# Nanobody mutations against an inhibitor I9 domain protein

The target is an inhibitor I9 domain-containing protein from Rhizoctonia solani.

Target sequence: MSNTSSAPIFLASHNAIPNKYLVRLNDDADVSSHLNWLQQRPNDGLSKVEVTNKFKSINGYGAELGGPVLNELANRPEVKTIAQDRQADW

Starting nanobody, numbered sequentially along the chain: DVQLVESGGGLVQPGGSLRLSCAASESILEFMDVAWYRQGPGEQRELVAVITKFDTIKYADSVKGRFTISRDNAKNMVYLLMSNLRPEDTAVYYCNRDRSDPWGQGTQVTVSS

Here is the predicted structure of the unmutated complex.
């Protein structure tokens, strides 16, 4: 198990939604505690954080995130995977 | 990249039921919208049902109340349960996450007495 590094961040290949990311936590993580940490971060005006969606099928959420927040998020031990959201054309 | 493979089609009498399966080659289905489409003989492919990554569900009017889409992220599968089937449901059924992605072979559903 190689989980001593930061969580992978998968960028969208096309139709990326700017600054919009999907975050999956480990199945045993407390999403409420994680979101509390995320939303209590100091707001410096450059690191926007807005949770926009919560998944029903996985332990995770969607959020609008600035760049510095994204790296900090990837280093959290409870974060399993991050992916850039994209506009699906179905 | 990720491939979606359809299965579960077959020949069924009117009023019958079938469950179609959509399997993904990679364990990232949880971040995807998944849609079922169908194409009848000589017809254009039409949207049948969608389940979004946030579990919002949408159906074509022609199948509302008869078809149920669901997702099992632990098995990396999306299902389409088709009930009360009619001859006009005869088609090749496809699952895809995006119309710009390659289509699979589909799975044939034939509703005939």
């Amino acid at each position: 198990m190689s989980n001593t590094s930061s969580a992978p961040i998968f960028l969208a290949s096309h139709n990326a939604i700017p600054n919009k990311y999907l975050v999956r936590l480990n199945d045993d993580a407390d999403v409420s505690s994680h979101l509390n940490w995320l939303q209590q971060r100091p707001n410096d005006g450059l690191s926007k954080v807005e949770v926009t969606n919560k998944f029903k099928s996985i332990n995770g959420y969607g959020a609008e995130l600035g760049g510095p927040v994204l790296n900090e998020l990837a280093n959290r031990p409870e974060v399993k995977t991050i992916a850039q959201d994209r506009q699906a054309d179905w | 990249d990720v491939q979606l493979v359809e299965s579960g089609g077959g020949l069924v009498q009117p009023g019958g039921s079938l469950r179609l399966s959509c399997a993904a080659s990679e364990s990232i289905l949880e971040f995807m919208d998944v849609a079922w489409y169908r194409q009848g003989p000589g017809e254009q492919r039409e949207l049948v049902a969608v389940i979004t990554k946030f579990d919002t569900i949408k159906y074509a009017d022609s199948v509302k109340g008869r078809f149920t889409i669901s997702r099992d992220n632990a098995k990396n599968m999306v299902y389409l349960l088709m009930s009360n089937l009619r001859p006009e449901d005869t088609a090749v059924y496809y699952c895809n996450r995006d119309r710009s992605d390659p289509w699979g072979q589909g799975t044939q559903v034939t509703v005939s007495s």

All structures and outcomes here are model predictions, and none has been checked by experiment.

## The CDR2 and CDR3 loops

Problem: If we make D55K and D98Y in the starting nanobody, our initial baseline, do we lose predicted affinity?

Solution: Yes, it falls sharply. In the baseline, D55 in CDR2 hydrogen-bonds to target S57, while D98 in CDR3 forms a salt bridge with target R86 and a hydrogen bond to the backbone of target D89. The variant has no reliable pose, so we cannot tell which larger side chain is responsible.

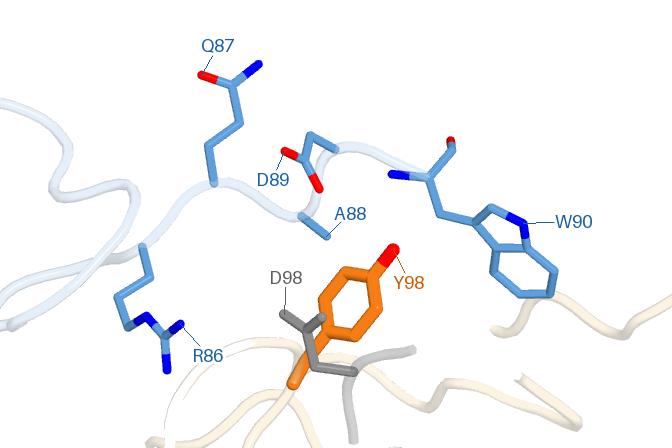
D98Y beside target R86, A88, D89 and W90, with the old side chain gray, the new one orange and target residues blue. Each close-up shows one of several predicted models, with close polar atoms joined by dashes; only those that persist from model to model count as bonds in the text.

Problem: True or false: relative to the baseline, S100N is predicted to favor binding.

Solution: False; binding would be essentially unaffected. S100 in CDR3 hydrogen-bonds to target H14, whereas asparagine bonds to target D89 instead. Trading one polar contact for another plausibly leaves the balance even, and the baseline keeps its serine.

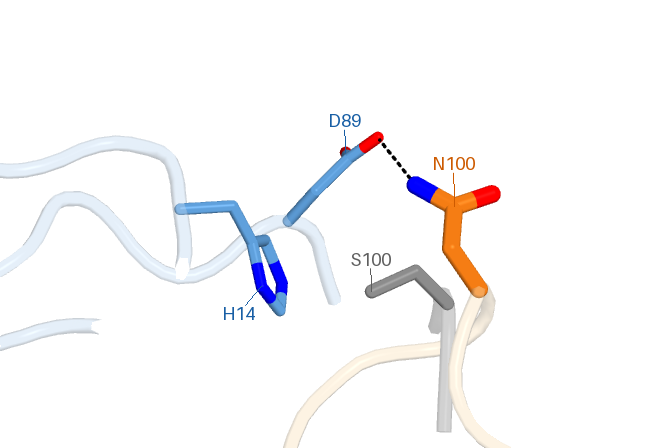
S100N with target H14 and D89.

## CDR1 beside target W90

Problem: Assuming the D33L variant were built, would it be expected to beat the baseline?

Solution: Probably not; it would fall short. D33 in CDR1 rests against target A88 and W90 and hydrogen-bonds to the tryptophan. Leucine is similar in size, but its side chain cannot accept a hydrogen bond. That may explain the loss, although the model cannot place this variant with any certainty.

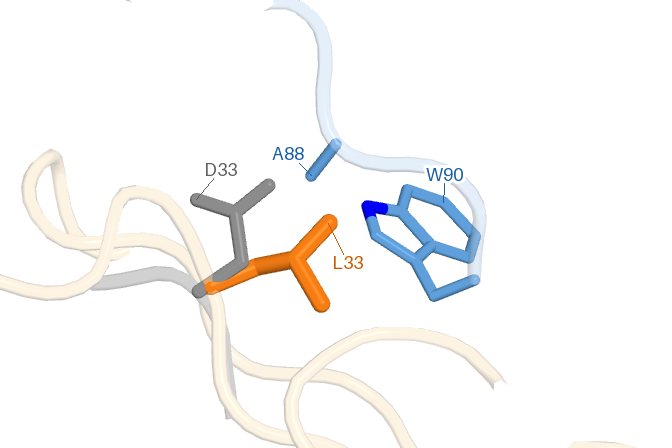
D33L, overlaid on the baseline pose, with target A88 and W90.

Problem: Briefly: D33Y and predicted binding?

Solution: Impairs it severely. Tyrosine can form hydrogen bonds, but its ring is much larger than aspartate and holds its polar group farther out. Again no dependable pose emerges. Together with D33L, this suggests that the spot beside target W90 suits a short hydrogen-bond acceptor. D33 stays.

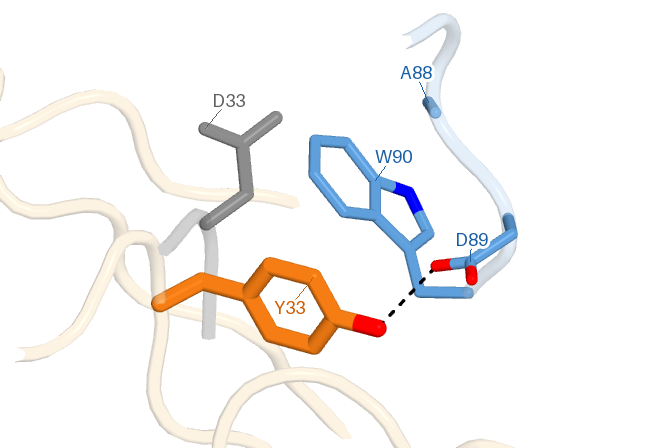
D33Y with target A88, D89 and W90.

## CDR3 and the target's C-terminal loop

Problem: If we make R99S and S100T, do we lose modelled affinity?

Solution: No, it is roughly kept. Serine gives up the salt bridge from binder R99 to target D89 but preserves the backbone hydrogen bonds. Threonine loses the bond to target H14 and only grazes its neighbors. Elsewhere, binder D98 gains contact with target W90, while packing against target R24 and I58 thins. Neither lost side-chain bond seems essential, and the baseline is unchanged.

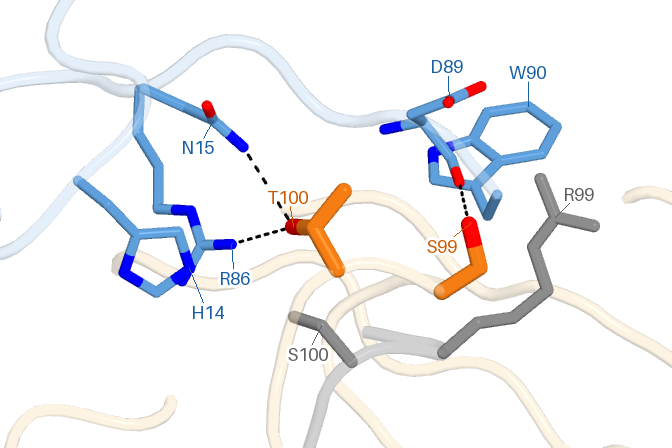
R99S and S100T with target H14, N15, R86, D89 and W90.

Problem: True or false: D55Q with R97L would favor binding in the model.

Solution: False; the pair would disfavor it. Binder R97 in CDR3 lies near target R86, so removing its positive charge might seem helpful. However, the variant also replaces binder D55, the partner of target S57, with a longer, neutral residue. Without a trustworthy pose, the contacts cannot apportion the loss, and both original residues remain.

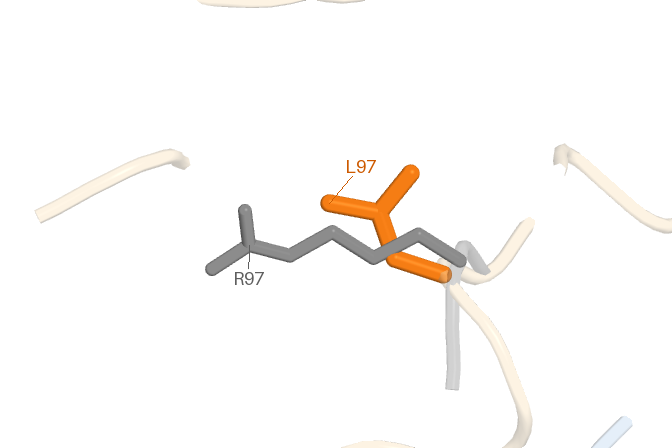
R97L, overlaid on the baseline pose, with no target residue near enough to be drawn.

Problem: Assuming a variant with D98G and R99Y were built, would it be expected to outdo the baseline?

Solution: Most likely, yes. Both salt bridges, to target R86 and D89, disappear, but so does the close approach of binder D98 to the like-charged target D89. Glycine makes little contact, and Y99 retains the backbone-to-backbone hydrogen bond with target D89.

New contacts appear around them: binder R97 packs against target R86, binder S100 bonds to target D89, and binder D1 bonds to target S13, although binder D33 leaves target A88. Less repulsion and a more flexible loop may help, but neither mutation is tested alone. This variant becomes the baseline.

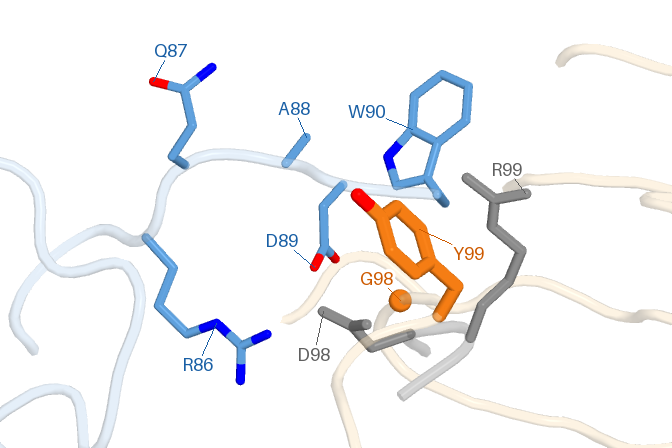
D98G and R99Y with target R86, A88, D89 and W90.

Problem: Briefly: A35I plus Y99E, and predicted binding?

Solution: No real effect. Isoleucine at the end of CDR1 reaches target W90, which alanine only brushed. Binder T52 also gains contact with that ring, but framework L47 loses it, so packing seems mostly redistributed. E99 keeps the backbone bond to target D89 despite sharing its charge. Neither mutation is carried forward.

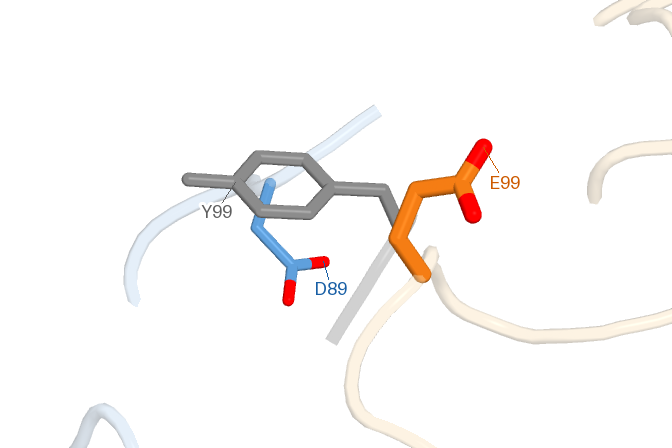
Y99E with target D89.

## CDR2 near target F55 and W90

Problem: If we make F54L and Y99R, do we lose predicted affinity?

Solution: No, we gain it. Binder F54 in CDR2 contacts target N53 and F55, whereas leucine touches only F55. The restored R99 makes the same backbone bond as tyrosine, without recovering its salt bridge. The smaller leucine may fit more comfortably, but the contacts do not explain the gain or assign it to one mutation. Both enter the baseline.

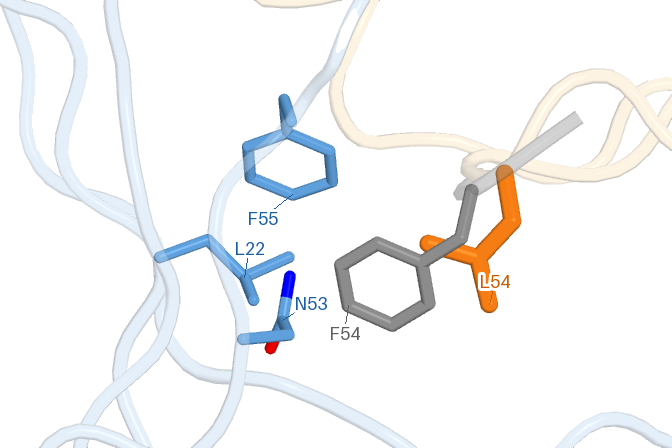
F54L with target L22, N53 and F55.

Problem: True or false: relative to this baseline, T52R is predicted to favor binding.

Solution: False; it would disfavor binding. Arginine in CDR2 packs against target W90, which threonine scarcely reaches, and new contacts appear from binder I28 and D101. Yet binder F31 loses target T81, binder K53 loses target L22, and binder D55 loses its bond to target S57. The long side chain probably shifts the nanobody at the expense of established contacts, so T52 stays.

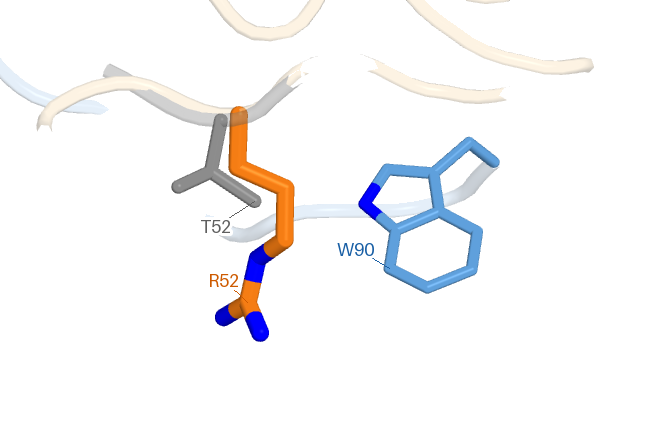
T52R with target W90.

## CDR1 and the target's strands

Problem: Assuming a variant with F31L and L54I were built, would it be expected to beat the baseline?

Solution: Probably not; they would be about even. Binder F31 in CDR1 covers a largely hydrophobic patch formed by target L22, V23, R24, F55, I58, T81 and A83. Leucine reaches only L22, R24 and F55, while binder I54 preserves its contact with target F55. Binder S100 and D101 also lose their bonds to target H14. The contacts do not reveal why these losses cost so little. The baseline stands.

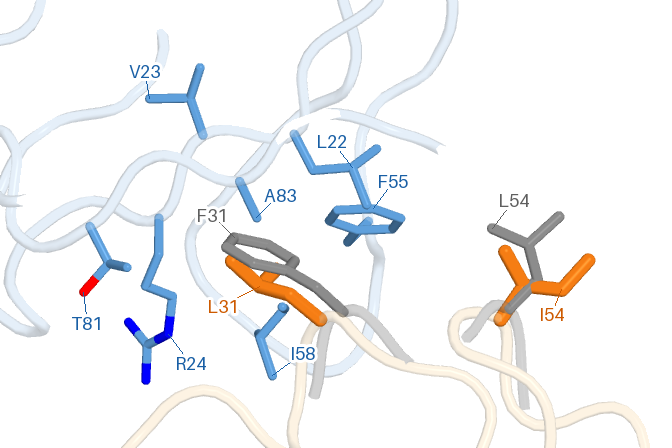
F31L and L54I with target L22, V23, R24, F55, I58, T81 and A83.

Problem: Briefly: E30Y and predicted binding?

Solution: Improves it greatly. Binder E30 in CDR1 lies against target R24 and I58, forming a salt bridge with the arginine. Tyrosine gives up the bridge, keeps both packing partners and adds a hydrogen bond to target T81. Neighboring binder F31 now reaches target I82 too. A broad ring with a polar tip apparently suits this site better than a negative charge does. Y30 joins the baseline.

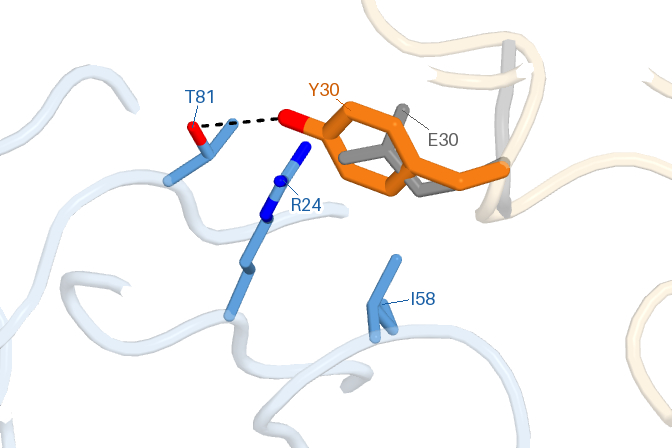
E30Y with target R24, I58 and T81.

## Across the three loops

Problem: If we make R99I, do we lose modelled affinity?

Solution: No, it is kept at about the same level. Isoleucine makes the same backbone-to-backbone hydrogen bond with target D89 as arginine, and as serine, tyrosine and glutamate did earlier. This CDR3 position seems to work through its main chain, leaving the side chain fairly free. The baseline retains R99.

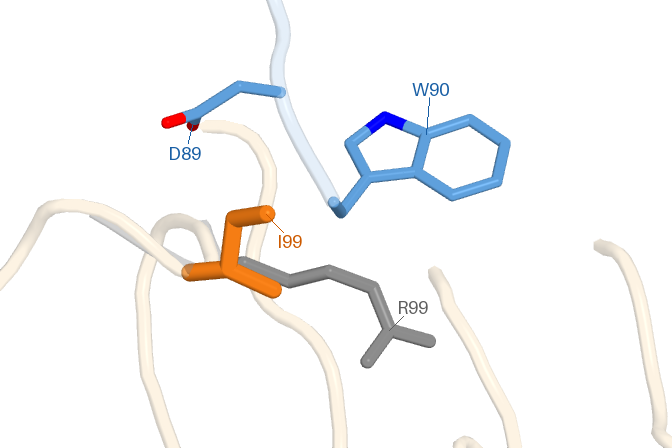
R99I with target D89 and W90.

Problem: True or false: F31L with D55S would favor binding in the model.

Solution: False; the pair would strongly disfavor it. Leucine loses target V23, I58 and I82, and binder K53 leaves target F55, though binder I28 and N73 pick up contacts. Serine still hydrogen-bonds to target S57. F31L was tolerated earlier alongside L54I, so the loss may reflect the missing charge at binder position 55, or a greater need for F31 now that Y30 is beside it. Neither mutation is kept.

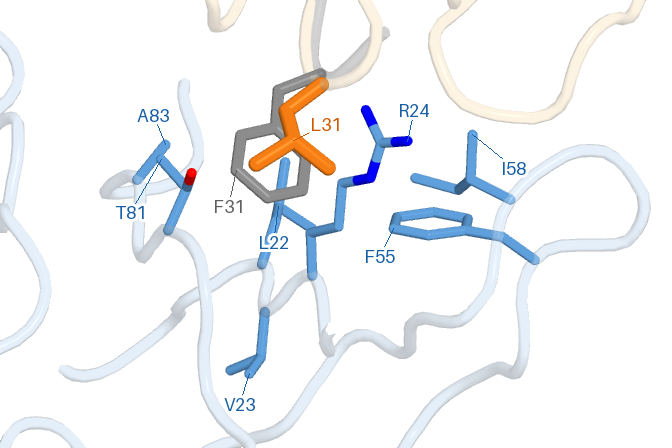
F31L with target L22, V23, R24, F55, I58, T81 and A83.

Problem: Assuming a variant with Y30F and D101K were built, would it be expected to surpass the baseline?

Solution: Probably not; it would fall far short. Phenylalanine still packs against target R24 and I58 but lacks the hydroxyl that bonds to target T81. In CDR3, D101 hydrogen-bonds to target H14 and forms a salt bridge with target R86. Lysine instead bonds to target S13 and brings a like charge near R86, while neighboring contacts rearrange. Either mutation could account for the drop, and both are discarded.

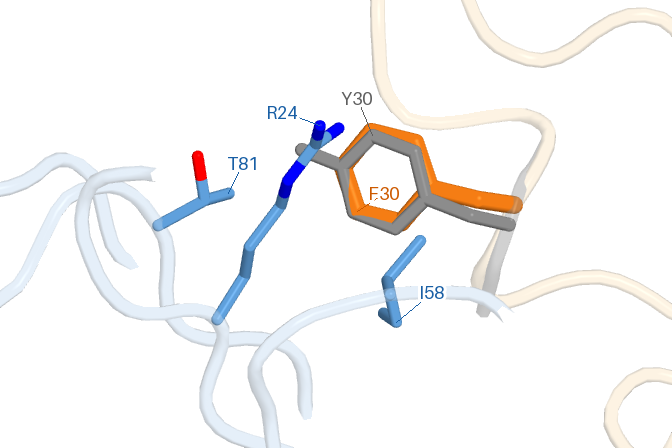
Y30F with target R24, I58 and T81.

Problem: Briefly: Y30D plus D55G, and predicted binding?

Solution: Impairs it badly. Aspartate restores a salt bridge to target R24 but loses the hydrogen bond to target T81, and binder F31 pulls away from target T81 and I82. Glycine gives up the bond to target S57 and makes no lasting contact. The salt bridge apparently cannot offset these combined losses, so the baseline holds.

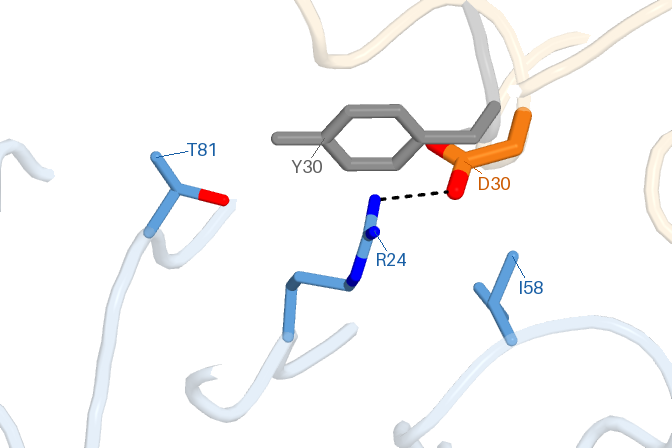
Y30D with target R24, I58 and T81.

Problem: If we make F31V and G98K, do we lose predicted affinity?

Solution: Yes, it falls steeply. Valine is probably too short to span the patch beneath binder F31. Lysine adds bulk and positive charge near target R86, where glycine took up almost no room. These explanations remain tentative because the model finds no convincing pose. F31 and G98 stay.

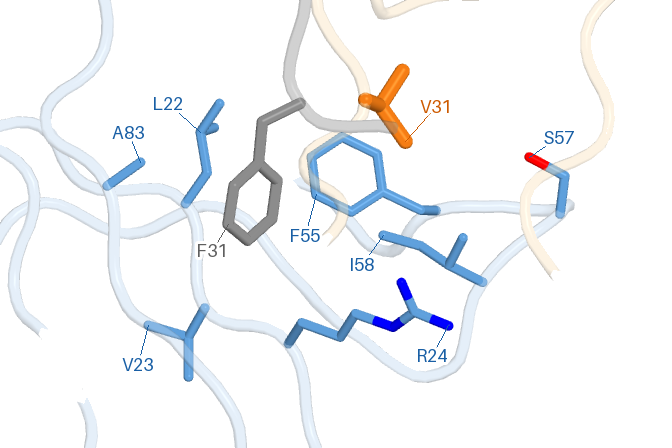
F31V with target L22, V23, R24, F55, S57, I58 and A83.

Problem: True or false: Y30V with D33E is predicted to favor binding.

Solution: False; the pair would disfavor it heavily. Valine keeps contact with target I58 but loses target R24 and T81. Glutamate touches target A88 and W90 but lacks the hydrogen bond to W90 that aspartate makes, perhaps because it is too long. Binder F31, K53 and S100 each lose a contact as well. The two mutations' effects cannot be separated, and neither is kept.

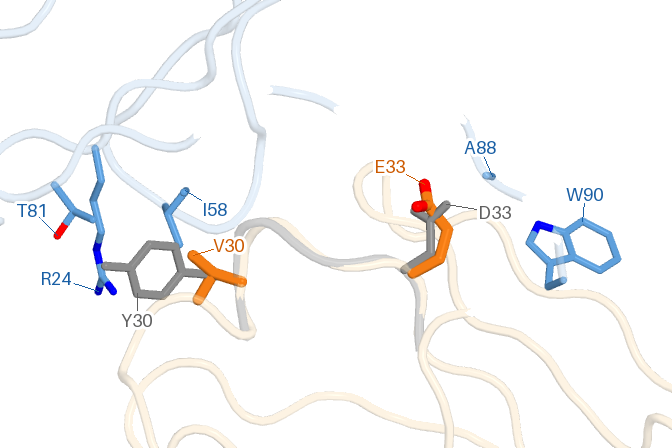
Y30V and D33E with target R24, I58, T81, A88 and W90.

## What this target wants from a binder

The best design carries E30Y, F54L and D98G. It has a confidently modelled interface and is predicted to bind far better than the starting nanobody.

Final sequence: DVQLVESGGGLVQPGGSLRLSCAASESILYFMDVAWYRQGPGEQRELVAVITKLDTIKYADSVKGRFTISRDNAKNMVYLLMSNLRPEDTAVYYCNRGRSDPWGQGTQVTVSS

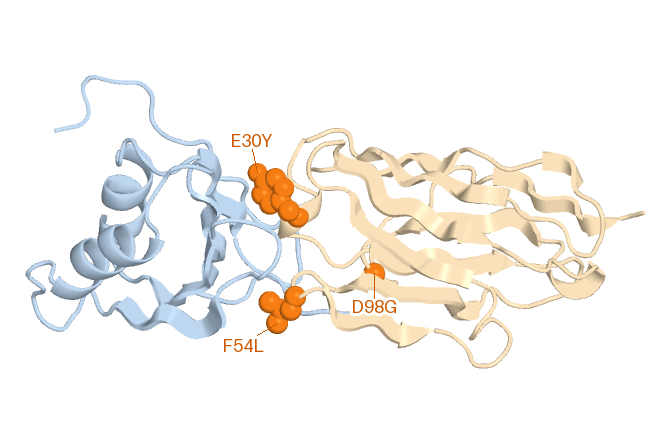
The final complex, with the target pale blue, the binder pale orange and side chains that differ from the start shown as orange spheres.

On the target's strands, the predictions favor two adjacent aromatic residues in CDR1. Binder Y30 has the clearest support, packing against target R24 and I58 while bonding to T81. Binder F31 covers the neighboring patch around target L22 and F55, although leucine is tolerated in one combination.

At target W90, they favor the short acceptor D33, with binder L47, V50 and K58 packing around the ring. Leucine or tyrosine at binder position 33 and arginine at 52 are best avoided. In CDR2, L54 lies against target F55, K53 pairs with target D85, and D55 bonds to target S57. Every variant replacing D55 fares worse, though each also carries another mutation.

Along the target's C-terminal loop, the favored CDR3 has glycine at 98, a backbone bond from position 99 to target D89, and D101 paired with target R86. Variants with bulky residues at 98 or lysine at 101 fare poorly, again only in combinations, while positions 99 and 100 tolerate change. Overall, the predictions favor close packing and well-placed hydrogen bonds over simply adding salt bridges.